Side-chain recognition between a minibinder and the toxin RelE

The target was the bacterial addiction module toxin RelE.

Target sequence: MPDEVKRPLGYGLRLAQKGERAPDAKTLKGYDGAVELIEDHDGDSYRAVYTTRIDSAVYVLHCFQKKSTNGIAIPKHDKTTIESRLKDARRDAEDQRSASKSKGH

Starting binder sequence: QGKPFIMPLEVGDPLPLKVIEFLAEILIENPNITFRQMLEKIEEIMKTAPPKYLDGYRRVYERYKKLEAN

The predicted pose of the binder on its target:
């Protein structure tokens, strides 16, 4: 991945850690609680998808590249990864919450 | 086989940009990565990383190690 892409994507994720939204971040349509950053470089599109805040964290769900010749939709295999990891993120957050409750008693 | 990796980033405790870039690049290159595999990659980069990034790498290492154990 080119440095010219890594830096803007990394910066957007760092803003999410600060409780801010990168100017280029867009709500991912069809996925409540997911946001995407898009960075174009030399005809390729690079994307980072992450959750809005769940408890004390945001979860990075997927980072991927696609050729952006007529680039509109996220490829199906990347959608599958995003969906699987969103489920995993929600499960992890619930498991962490349940573990804290057990300790608290 | 290992527990599939999931990548939380702590709100209110931002990491150095270089650390975030490293984690994101690993995620792009390894779509099926496990916690064990990610921990190994963090261990390796810590051998050569400049001192100013070591605290950031150690923080994510300890967090992901705890999540692997759950």

All structures and binding effects described here were computed rather than measured, and may be mistaken.

1. When E to Y at position 25 was introduced into the binder's first helix, the predicted complex was about as tight as before. The glutamate had formed a salt bridge with target K6 and a hydrogen bond to the backbone of target M1. Tyrosine gave up both but lay against the two residues, so packing may have compensated for the polar bonds. The starting design was retained.

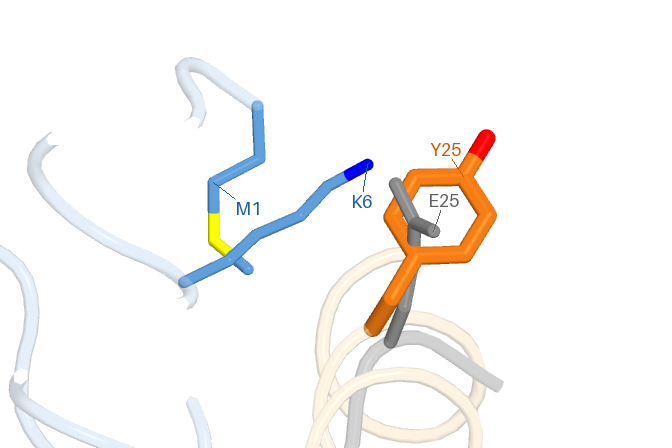
E to Y at position 25 beside target M1 and K6, with the old side chain gray, the new one orange and target residues blue. The close-ups each come from a single predicted structure, whose polar contacts are dashed; the text counts only contacts that most of the models share.

2. Swapping in L to F at position 9 and E to N at position 10 left a weaker predicted binder. On the binder's strand, F9 kept the backbone pairing with target V58 and reached target L13, while the shorter N10 lost its hydrogen bond and packing with target S56. Either mutation could have been responsible, and neither was kept.

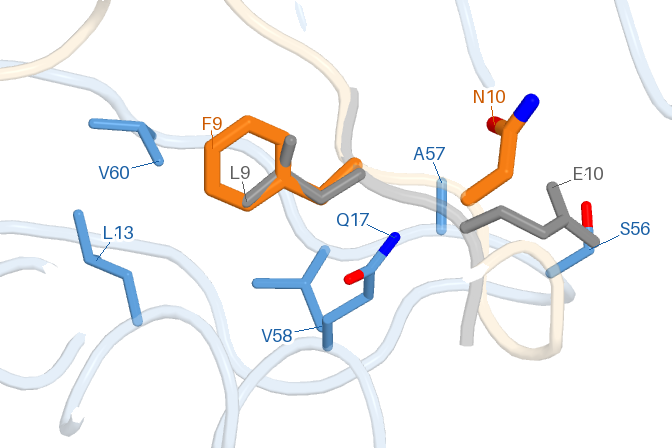
L to F at position 9 and E to N at position 10, with target L13, Q17, S56, V58 and V60.

3. The mutation L to M at position 27 boosted predicted affinity. From the first helix, leucine had touched V60 and C63 on a target strand. Methionine held both and added target H62, perhaps because its longer, flexible chain followed the surface more closely. Binder L9 also gained contact with target L13, and binder I28 with target Y46. This mutant became the best design so far.

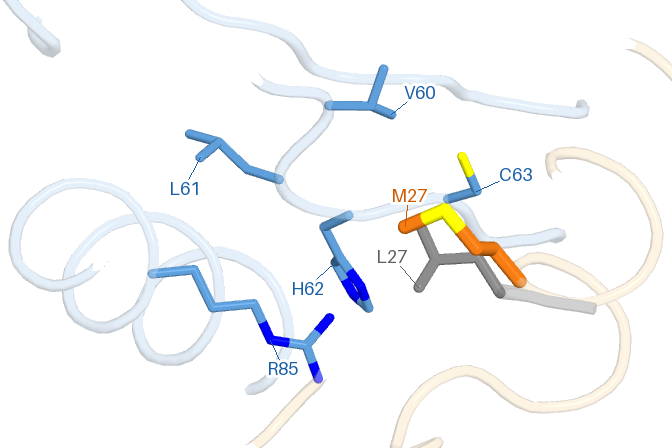
L to M at position 27, with target V60, H62 and C63.

4. For the mutant with M to W at position 27, predicted affinity stayed level with the best design so far. The indole added target L61 to methionine's contacts, while binder I6 lost touch with target Y59. The site apparently had room for a large ring but offered no net reward for it, and M27 remained.

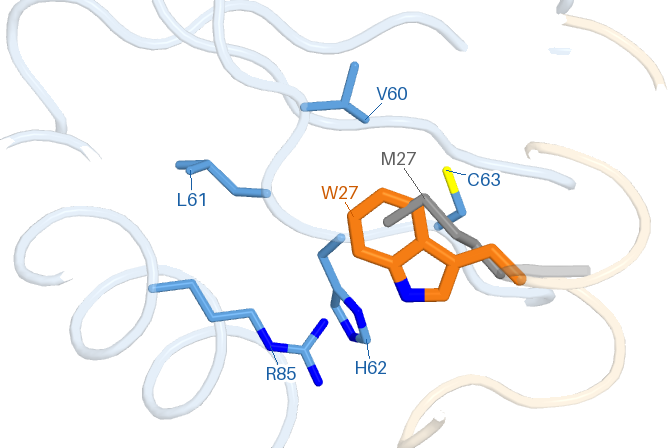
M to W at position 27, with target V60, L61, H62 and C63.

5. When F to M at position 5 and I to E at position 20 were introduced, the modelled complex was far weaker. Either residue at loop position 5 only grazed the target. In the first helix, I20 had covered target G10, L13 and R14. Glutamate gained a salt bridge to R14 and a hydrogen bond to target Q17, but left G10 and L13. Placing a charge on this nonpolar patch was the likelier cause, although the mutations were not tested separately. Both were discarded.

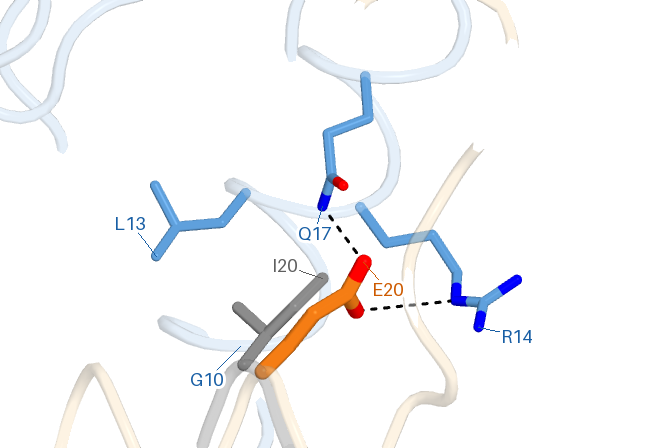
I to E at position 20, with target G10, L13, R14 and Q17.

6. Swapping in P to I at position 8 gave an equally good binder in the prediction. Both side chains rested on target Y59 from the binder's strand, suggesting that this contact needed nonpolar surface more than it needed the proline ring. P8 was retained.

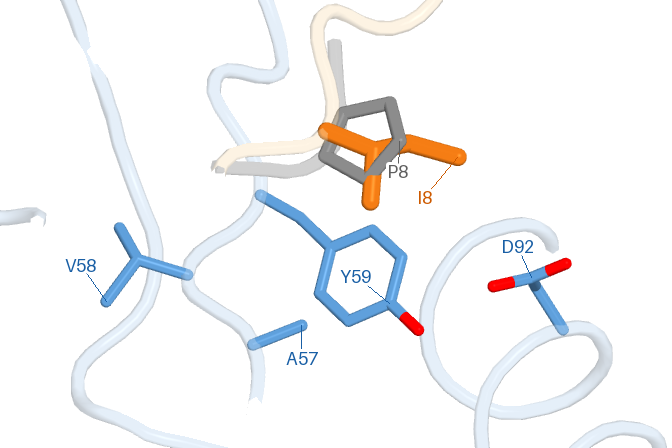
P to I at position 8, with target A57, V58 and Y59.

7. Together, the mutations I to F at position 28 and L to I at position 67 raised computed affinity. In the first helix, I28 had touched target M1, Y46 and C63. Phenylalanine kept these and extended to target L9, R47, A48 and F64. In the third helix, I67 settled against target D92, which leucine had scarcely reached. Fuller occupation of a largely nonpolar pocket by the ring was a plausible explanation, but no mutant isolated it. Both mutations were carried forward.

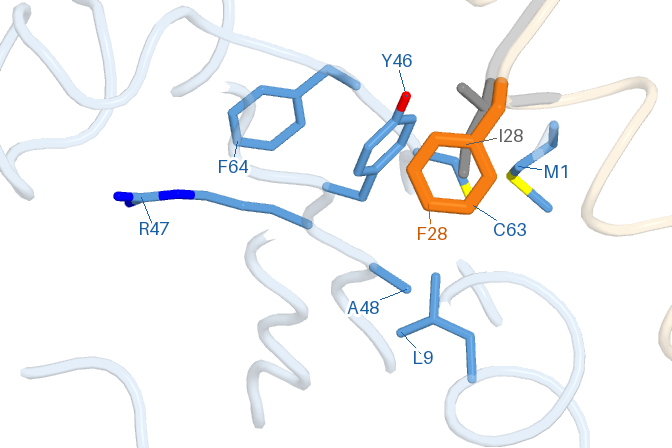
I to F at position 28, with target M1, L9, Y46, R47, A48, C63 and F64.

8. For the mutant with E to Q at position 25 and I to H at position 67, predicted affinity fell below that of the best design so far. Q25 exchanged the salt bridge with target K6 for a hydrogen bond and lost the bond to the backbone of target M1. H67 stayed against target D92 and added a hydrogen bond to it. Because tyrosine had earlier lost the same bonds at position 25 without penalty, the contacts did not clearly explain the decline. The pair was dropped.

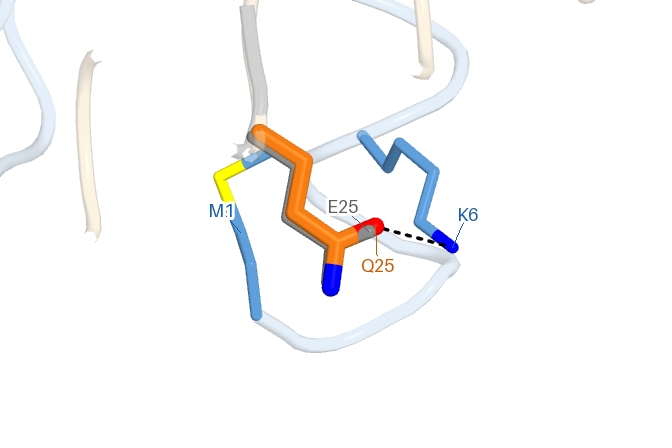
E to Q at position 25, with target M1 and K6.

9. When V to G at position 11 was introduced, the predicted strength of the complex was little different. This binder loop residue lost its packing against target R53, S56 and A57, yet kept its backbone hydrogen bond with S56. The main chain therefore seemed to matter more here than the side chain. V11 stayed in place.

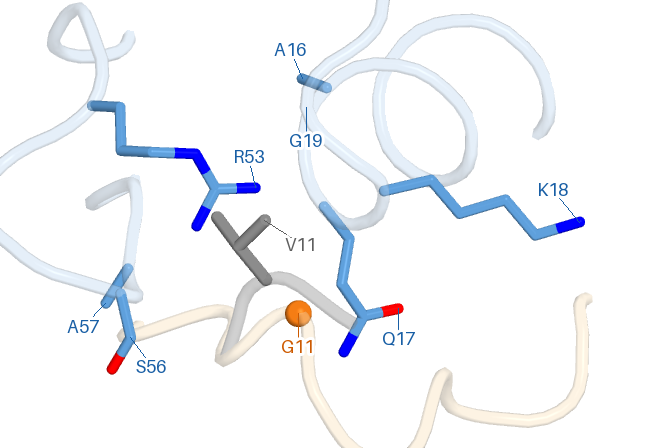
V to G at position 11, with target R53, S56 and A57.

10. Swapping in E to R at position 25 and N to Y at position 70 weakened predicted binding. Arginine lost the salt bridge to target K6 and hardly reached target M1, as might be expected if the lysine repelled it. At the binder's C terminus, tyrosine lost the hydrogen bond that asparagine had made to target D95. The two effects could not be separated, and neither mutation was kept.

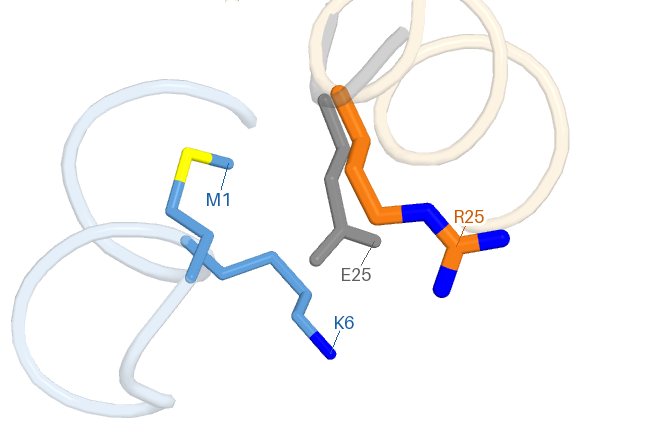
E to R at position 25, with target M1 and K6.

11. The mutations F to L at position 5 and R to M at position 63 severely compromised predicted affinity. Position 5 remained at the margin of the interface. From the third helix, R63 had formed a salt bridge with target D92 and lain against target Q96, whereas the uncharged methionine made no lasting contact. Loss of the ion pair was a reasonable explanation, although F5 had also been replaced in mutant 5 and a role for it could not be excluded. Both mutations were discarded.

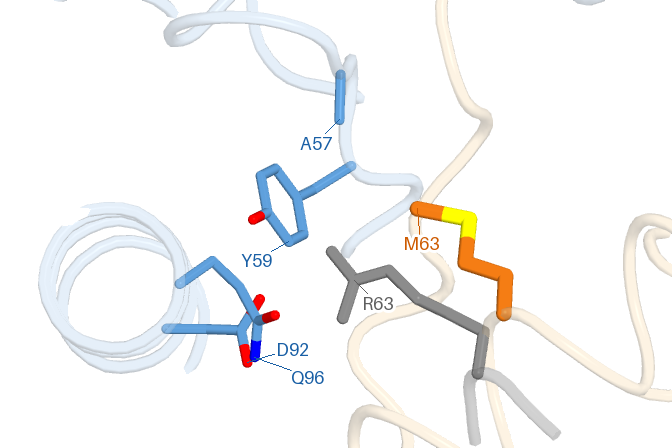
R to M at position 63, with target Y59, D92 and Q96.

12. For the mutant with P to S at position 14, computed affinity roughly matched the best design so far. This loop proline had only brushed target Q17, and serine made no persistent contact. Neighbouring binder L15 lost its backbone hydrogen bond to Q17 at no evident cost. P14 was retained.

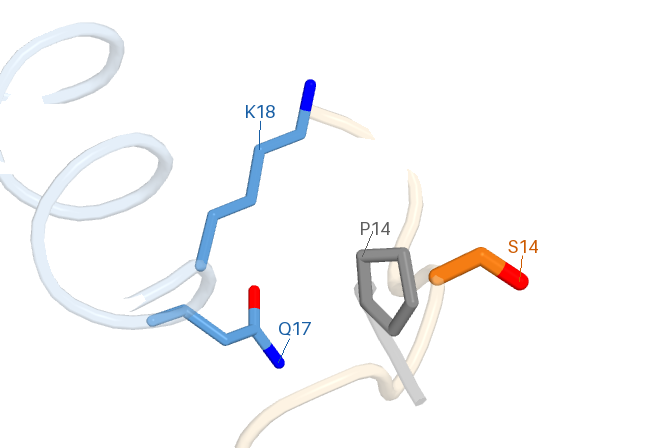
P to S at position 14, with target Q17 and K18.

13. When M to Q at position 7 and E to K at position 25 were introduced, the predicted complex was weaker. On the binder's strand, Q7 preserved both the backbone pairing and the packing with target V60. K25, like arginine before it, lost the bonds to target K6 and M1. A positive charge at position 25 thus appeared less acceptable than the neutral tyrosine, though it was never tested alone. The pair was not kept.

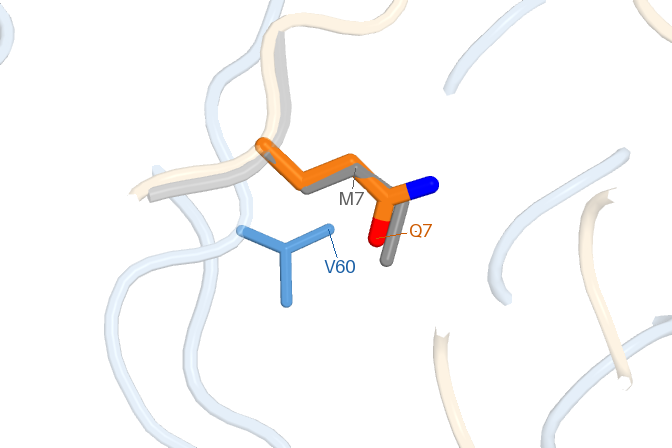
M to Q at position 7, with target V60.

14. Swapping in L to Q at position 9 produced a binder expected to hold the target less tightly. Leucine had nestled among target L13, Q17, V58 and V60. Glutamine maintained the backbone bond to V58 but packed only against Q17. This single mutation suggested that strand pairing needed the support of a nonpolar side chain in the space between the target's helix and strand. Binder L9 remained.

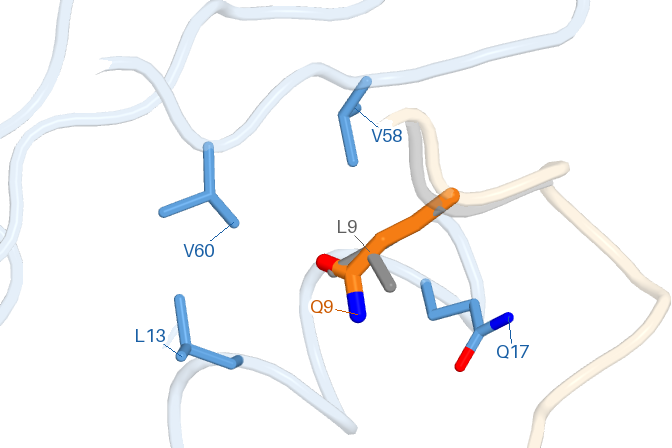
L to Q at position 9, with target L13, Q17, V58 and V60.

15. The mutations A to L at position 24 and E to K at position 40 improved predicted affinity. In the first helix, the small alanine had scarcely reached target L13 and C63, whereas leucine packed against target L9 and L13. Binder N32 also gained a hydrogen bond to target R85. Position 40, in the second helix, had no stable target contact before or after. Filling a hydrophobic gap at position 24 was the simpler interpretation, although the charge reversal may have contributed. Both mutations were carried forward.

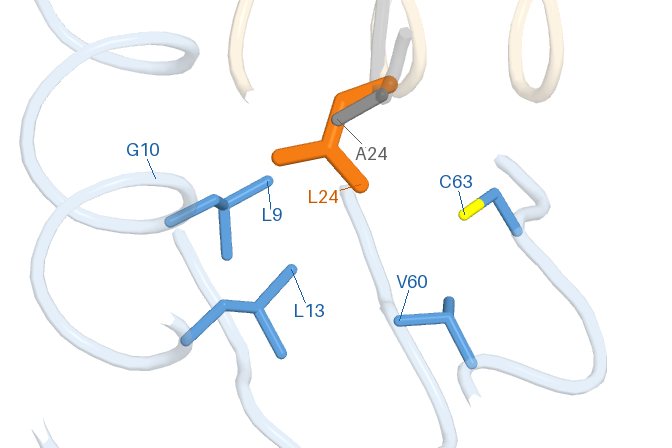
A to L at position 24, with target L9, L13 and C63.

16. For the mutant with N to Q at position 70, predicted affinity stayed about level. In the best design so far, the terminal asparagine now only skimmed target D95. The longer glutamine rested against it, but this peripheral contact brought no apparent benefit, and N70 was retained.

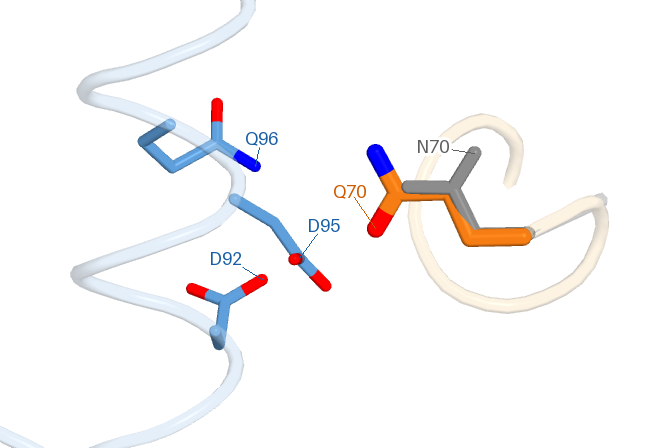
N to Q at position 70, with target D92, D95 and Q96.

The best design overall was mutant 15, which was predicted to bind far better than the starting design and had a confidently modelled interface. It carried A to L at position 24, L to M at position 27, I to F at position 28, E to K at position 40 and L to I at position 67.

Final binder sequence: QGKPFIMPLEVGDPLPLKVIEFLLEIMFENPNITFRQMLKKIEEIMKTAPPKYLDGYRRVYERYKKIEAN

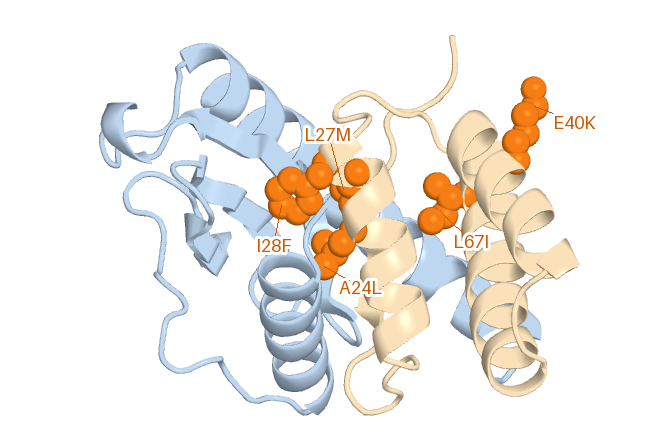
The whole final complex, with the target pale blue, the binder pale orange and the side chains that differ from the start as orange spheres.

Against RelE, the predictions favored a binder strand paired through its backbone with target V58 and V60, supported by leucine at binder position 9. They also favored a hydrophobic face on the binder's first helix: I20 and L24 against the target helix around L13, methionine or tryptophan at position 27 against target V60 and C63, and the aromatic F28 beside target Y46 and F64. Two ion pairs flanked this core, binder R63 with target D92 and binder E25 with target K6, although tyrosine could stand in for E25. Binder positions 8, 11, 14 and 70 tolerated the replacements tried. The predictions disfavored a polar side chain at binder position 9 and, on the less certain evidence of double mutants, a negative charge at 20, a positive charge at 25 and loss of the arginine at 63.